Interface mutations in a minibinder against an XRE family transcriptional regulator

The target was an XRE family transcriptional regulator from Mycobacteriales.

Target sequence: MPTRPSQNNPERVAQWEHWRRLVGAKIRELRIARDMTQEALALRSGVTRNVLIDVEHGRRGLLYERLFDIADALDVNVAELLP

Starting binder sequence: SMLEKTFADLKEMVAAATHRKLADKILNYGEKFYKDALAMLGKSEGVAKFTILFLFQAMQLLEKLENDPDADEDELIAQLDRMADKLSKVIAKQ

Folding the sequences together gives this model.
């Protein structure tokens, strides 16, 4: 599924891009705090390394259910991933 | 609030949509989860956050269907249903 925000509403696009970047930054923060590489998190979560790289840089949003896989791999409550 | 604004955006997008099967399911889930999230304000900050994310991603599914001739409506509905199942479980654990 594409992760691009809608082109029909600039305010909604900006909100989605902001949320996406914040989620990616939180994932990166939690991963580093646990001394995990991106490859290790990818293996434990089932999210491919290339997808995870894009997610952490805010270039791609995660599918809703994959947030739960990431949270499990990081051993955190999934709510900690959201701003 | 961001919850109210995001739900208003979802309603606007659904009203403008032409693919009614996905659009109607999105509205039905959106209304249910929006009400659940309002009821849990002050009890669970997480439910509101997950509901906002659900609404955003549901709108992205609808936009994909409306704009991508290769999009598969049944696949997008299946994805929406899986998202709804996850959010329902989050709410039930509160």

All structures and binding effects were predicted by computation, and none was measured.

The first round put tyrosine in place of the binder's Val90, which rested against the target's Phe68 from helix 4. Computed binding stayed about level, and the starting design remained the running best. The larger ring also reached target Val78, but binder Lys49 lost its hydrogen bond to the backbone of target Pro83, perhaps offsetting the gain.

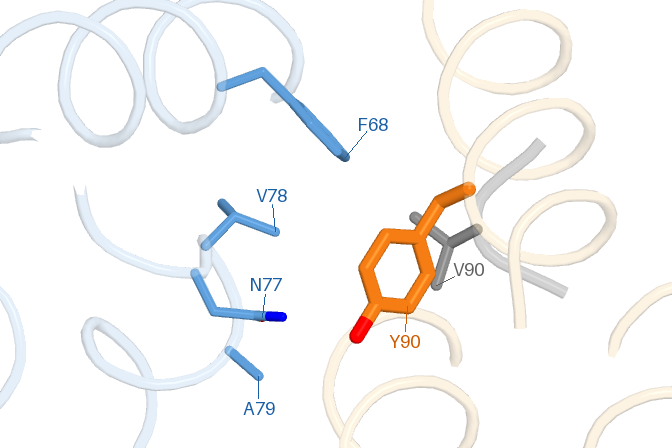
Tyrosine (orange) in place of Val90 (gray), with target Phe68 and Val78 in blue. The close-ups each come from a single predicted structure, whose polar contacts are dashed; only those that persist from model to model count as bonds in the text.

Threonine was next tried in place of Lys86, a helix 4 residue touching target Tyr64, Glu65 and Phe68. The mutation was predicted to be harmless but no help, and was set aside. Threonine left Glu65 yet still met both aromatic rings, suggesting that a long, charged side chain was dispensable here.

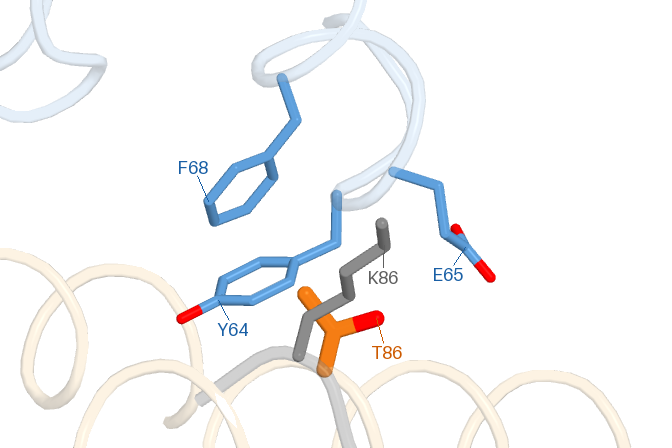
Threonine in place of Lys86, with target Tyr64, Glu65 and Phe68.

On helix 3, asparagine went in place of Gln60, which only grazed target Arg4. Predicted binding hardly moved, and glutamine stayed. The shorter amide lay against target Trp16, and binder Glu63 formed a salt bridge with target Arg12, without evident benefit.

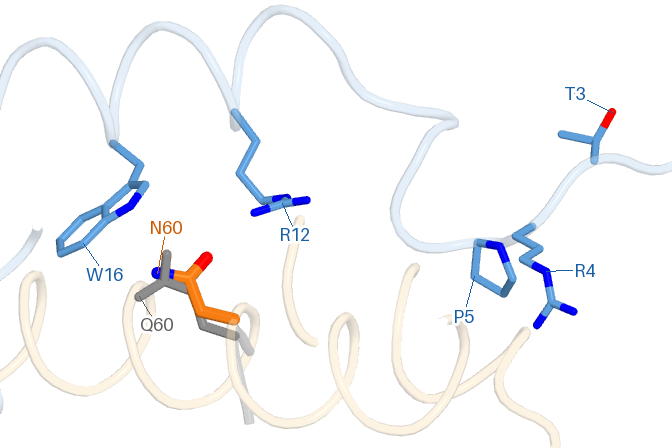
Asparagine in place of Gln60, with target Arg4, Arg12 and Trp16.

The fourth round put methionine in place of Phe56, whose ring met target Trp16 from helix 3. This variant was predicted to bind far more tightly and became the running best. Methionine touched target Gln15, Trp16 and Trp19, its flexible chain probably fitting around the tryptophans better than a rigid ring. On the binder's helix 1, Glu12 gained a salt bridge to target Arg12, and Met13 settled against that arginine and Trp16.

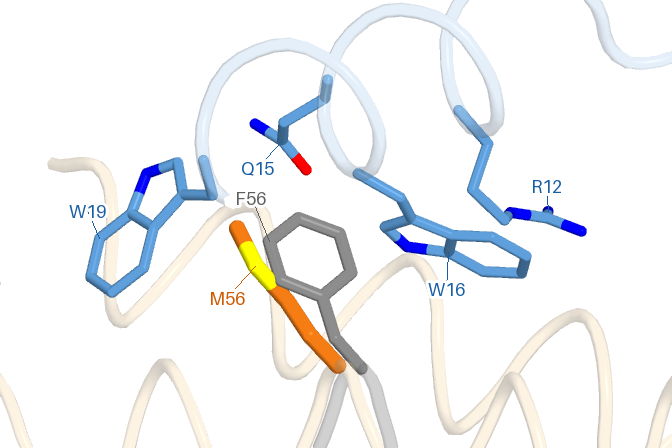
Methionine in place of Phe56, with target Gln15, Trp16 and Trp19.

Asparagine then stood in place of Asp9, on helix 1 at the fringe of target Arg12 and Gln15. Computed binding went down, and the mutation was dropped. The amide only brushed target Asn9 and Arg12, while binder Glu12 lost its salt bridge and binder Met13 left target Trp16. Negative charge near the arginine may have helped position this helix.

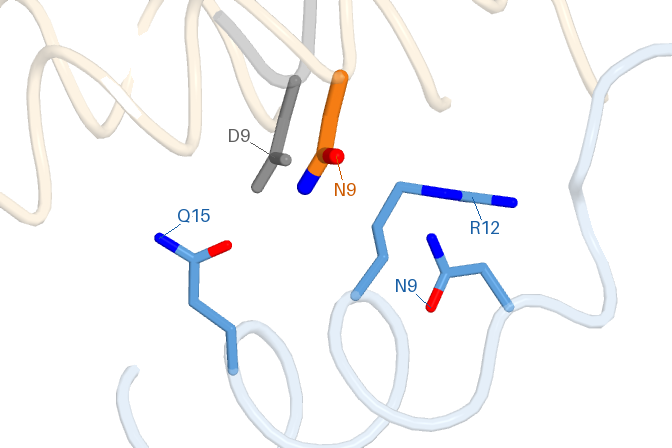
Asparagine in place of Asp9, with target Asn9, Arg12 and Gln15.

Leucine was tested in place of Lys49, which lay on helix 3 against target Leu82 and Pro83. The variant was expected to be a much weaker binder and was not kept. The binder shifted on the target, bringing the leucine to target Trp16 and Trp19 and separating binder Glu12 and Met13 from their partners. Lysine may have helped align the binder with the target's C-terminal end.

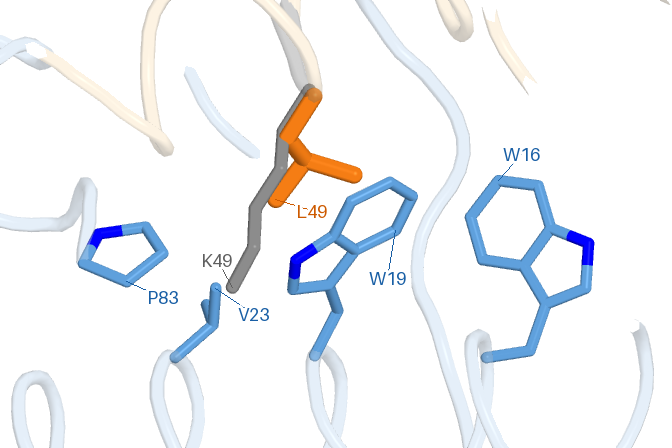
Leucine in place of Lys49, with the old binder overlaid on the new pose and target Trp16, Trp19 and Pro83 drawn.

The seventh round introduced glutamine in place of Met13, the helix 1 residue lying against target Arg12 and Trp16. This was computed to be unfavorable, so methionine remained. Glutamine made only glancing contact with target Ser6 and Arg12, and binder Met56 lost touch with target Gln15. A polar amide was presumably a poorer partner for the tryptophan ring.

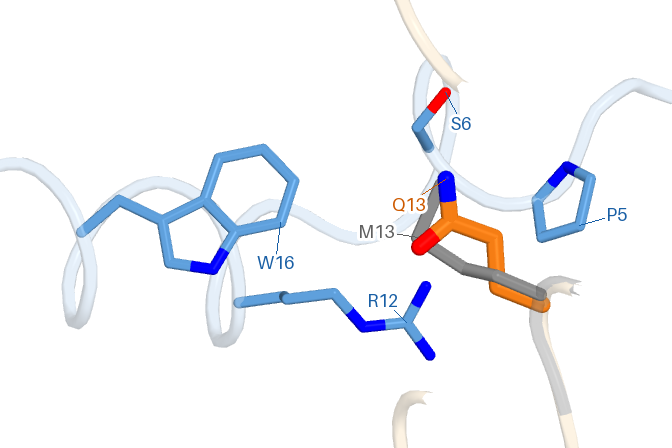
Glutamine in place of Met13, with target Ser6, Arg12 and Trp16.

Tryptophan followed in place of Asn67, a helix 3 residue hydrogen bonded to target Ser6. Predicted binding was essentially unchanged, as was the running best. The ring lay against target Pro2 and Arg4, while binder Glu63 took over hydrogen bonding to Ser6. Extra contact with the target's N-terminal stretch seemed to offer little.

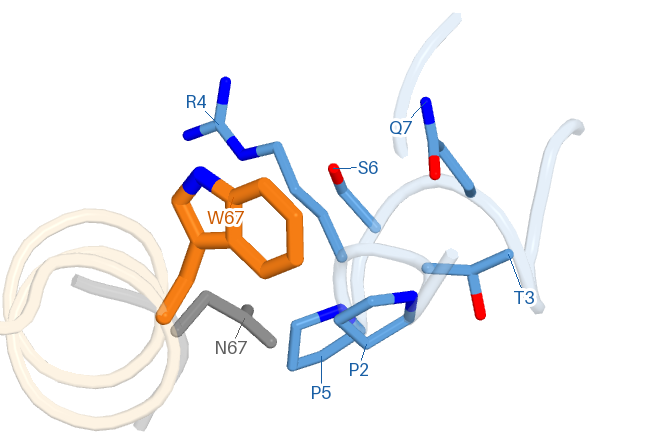
Tryptophan in place of Asn67, with target Pro2, Arg4 and Ser6.

On helix 4, glutamate was put in place of Arg82, the salt bridge partner of target Glu65. The mutation was predicted to be very harmful and was discarded. It set like charges side by side, probably turning attraction into repulsion. Binder Leu87 also lost contact with target Tyr64, as did binder Met13 with target Arg12 and Trp16.

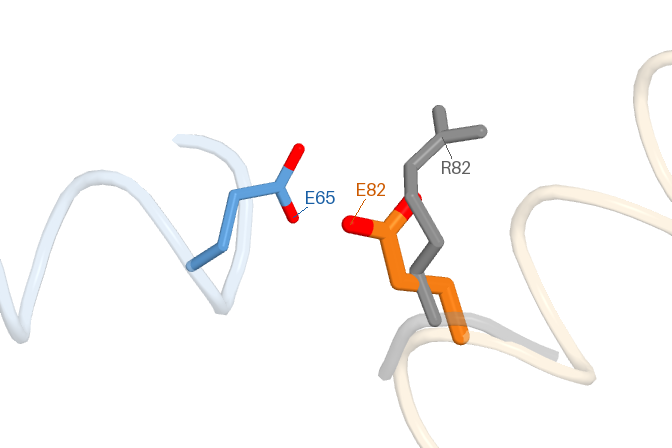
Glutamate in place of Arg82, with target Glu65.

The tenth round tried phenylalanine in place of Gln60, which by then touched target Trp16. Computed binding went down sharply, and glutamine was retained. The ring met target Pro2 and Trp16, while binder Met13 lost its contact with that tryptophan. Since asparagine had been tolerated in the starting design, this position may suit a modest polar group better than a bulky ring.

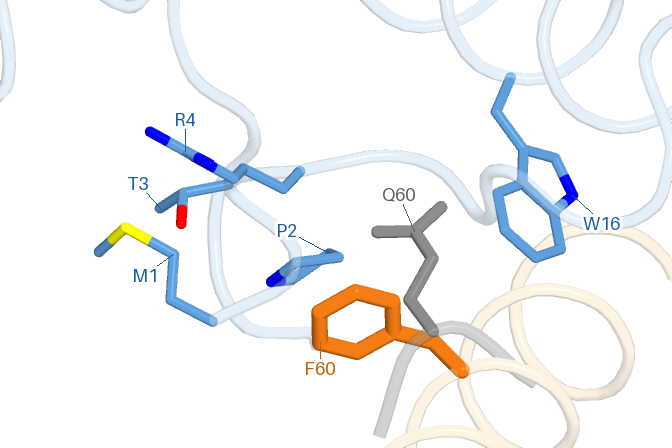
Phenylalanine in place of Gln60, with target Pro2 and Trp16.

Threonine was again put in place of Lys86, which now touched only Tyr64 and Phe68 of the target. The variant was expected to be a stronger binder and became the running best. Threonine met the same rings, so the contacts explained neither the gain nor its absence before binder Met56 was present.

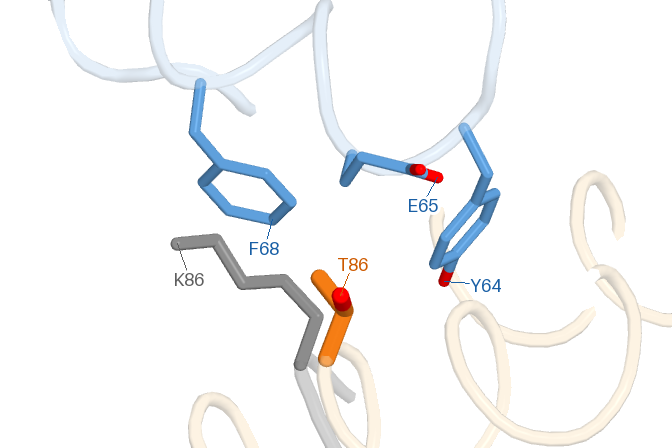
Threonine in place of Lys86, with target Tyr64, Glu65 and Phe68.

Methionine came next in place of Phe54, a helix 3 neighbor of target Tyr64. It was computed to be about neutral and was not adopted. Methionine still touched Tyr64, and changes elsewhere may have canceled out: binder Leu53 and Gln57 reached target Leu82 and Leu63, respectively, while the losses included binder Arg82's salt bridge.

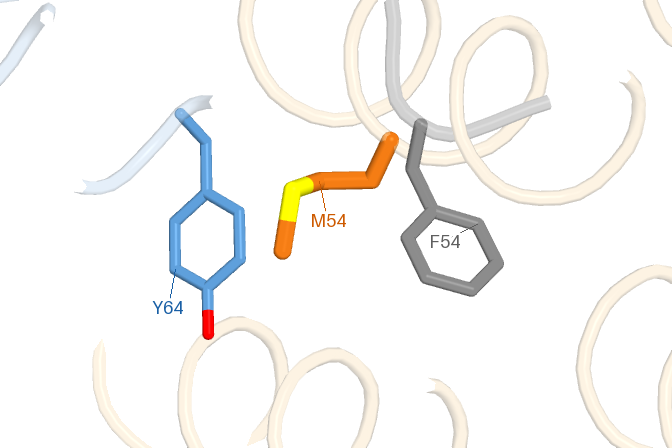
Methionine in place of Phe54, with target Tyr64.

One helical turn away, methionine went in place of Phe50, which touched target Phe68, Val78, Ala79 and Leu82 and hydrogen bonded through its backbone to target Tyr64. The mutation was predicted to be helpful and was carried forward. Methionine preserved all of this except the Ala79 contact, and binder Asn67 reached target Arg4. A pliable side chain may have fitted this hydrophobic patch with less strain.

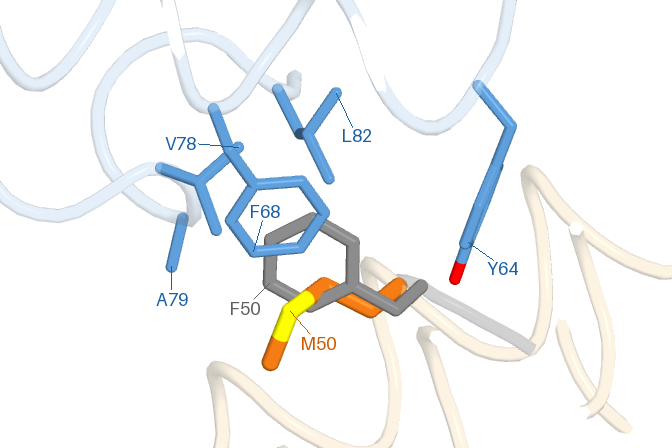
Methionine in place of Phe50, with target Tyr64, Phe68, Val78, Ala79 and Leu82.

The fourteenth round put serine in place of Glu63, which adjoined target Trp16 from helix 3. Computed binding held steady, and glutamate stayed. Serine also touched Trp16, implying that neither length nor charge was essential there.

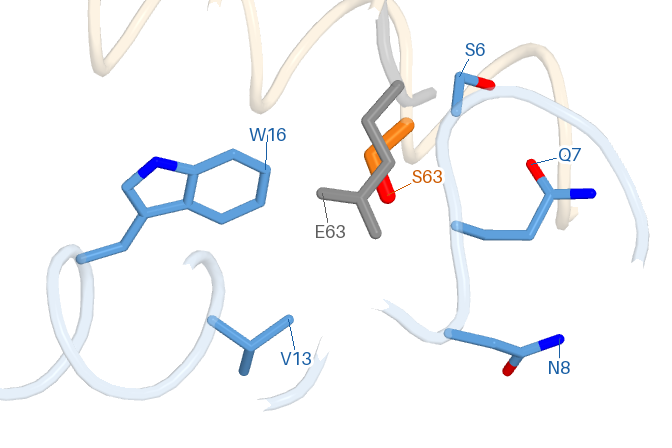
Serine in place of Glu63, with target Ser6, Val13 and Trp16.

Methionine was then tried in place of Gln57, a helix 3 residue that lay against target Tyr64 and hydrogen bonded to the backbone of target Leu62. The variant was predicted to bind more weakly and was rejected. Methionine touched target Trp16, Leu63 and Tyr64 but could not replace the amide's hydrogen bond. That loss, along with binder Glu12's broken salt bridge, probably outweighed the added packing.

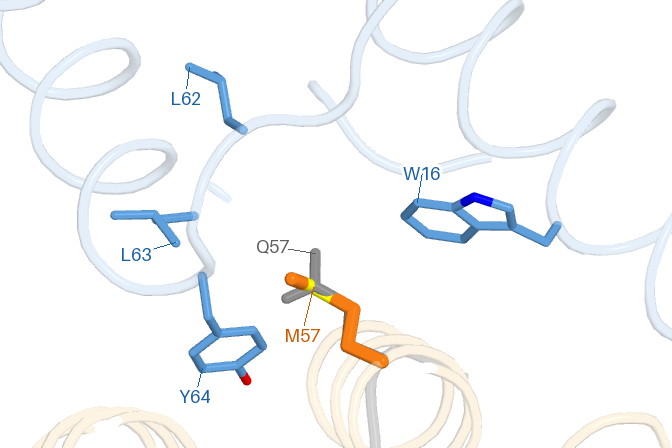
Methionine in place of Gln57, with target Trp16, Leu62, Leu63 and Tyr64.

Tyrosine was again tested in place of Val90, still resting on target Phe68. Computed binding went up, making this the running best. The ring spanned target Phe68 and Val78 as before, but now binder Lys49 gained its hydrogen bond to target Pro83, and binder Leu53 met target Leu82. These accompanying changes may explain why the same mutation fared differently here.

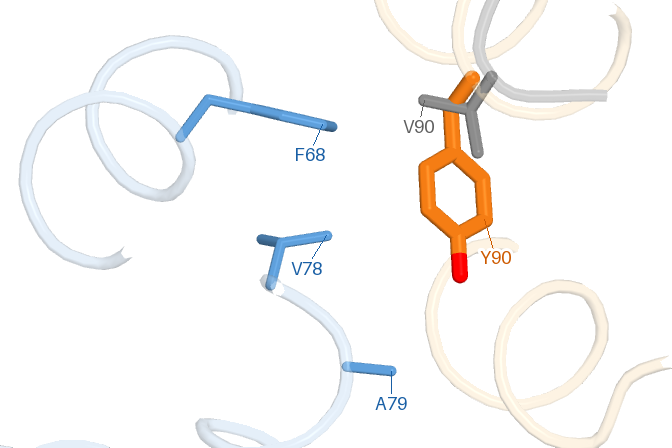
Tyrosine in place of Val90, with target Phe68, Val78 and Ala79.

This design, carrying Met50, Met56, Thr86 and Tyr90, was the best overall and was predicted to bind far more tightly than the start.

Final binder sequence: SMLEKTFADLKEMVAAATHRKLADKILNYGEKFYKDALAMLGKSEGVAKMTILFLMQAMQLLEKLENDPDADEDELIAQLDRMADTLSKYIAKQ

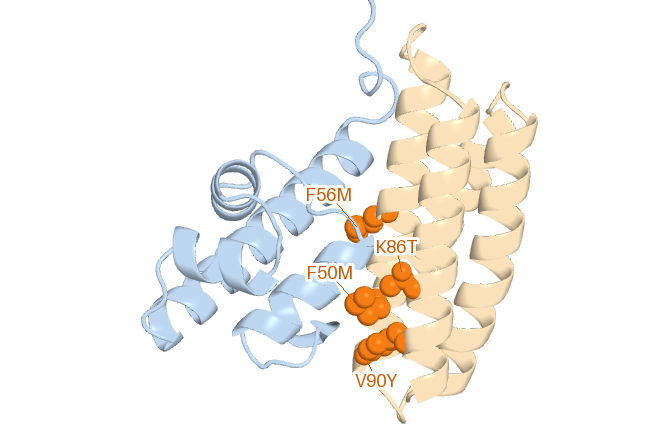
The final complex, with the target pale blue, the binder pale orange and side chains that differ from the start as orange spheres.

Taken together, the predictions favored a binder whose helices 3 and 4 covered the target's hydrophobic surfaces. Flexible methionine was preferred to phenylalanine at binder position 56, facing target Trp16 and Trp19, and less dramatically at position 50, facing target Phe68, Val78 and Leu82, whereas either served at position 54. Around target Phe68, the binder did best with a compact threonine at 86 and an aromatic tyrosine at 90, though each helped only once other mutations were present.

The predictions also favored keeping the binder's Lys49 by the target's C-terminus, its Gln57 amide on the target backbone and its positive Arg82 opposite target Glu65. On helix 1, they favored an acidic residue at 9 near target Arg12 and a nonpolar one at 13 against target Trp16. The binder mutations most clearly to be avoided, by computed binding, were leucine at 49, a bulky ring at 60 and negative charge at 82.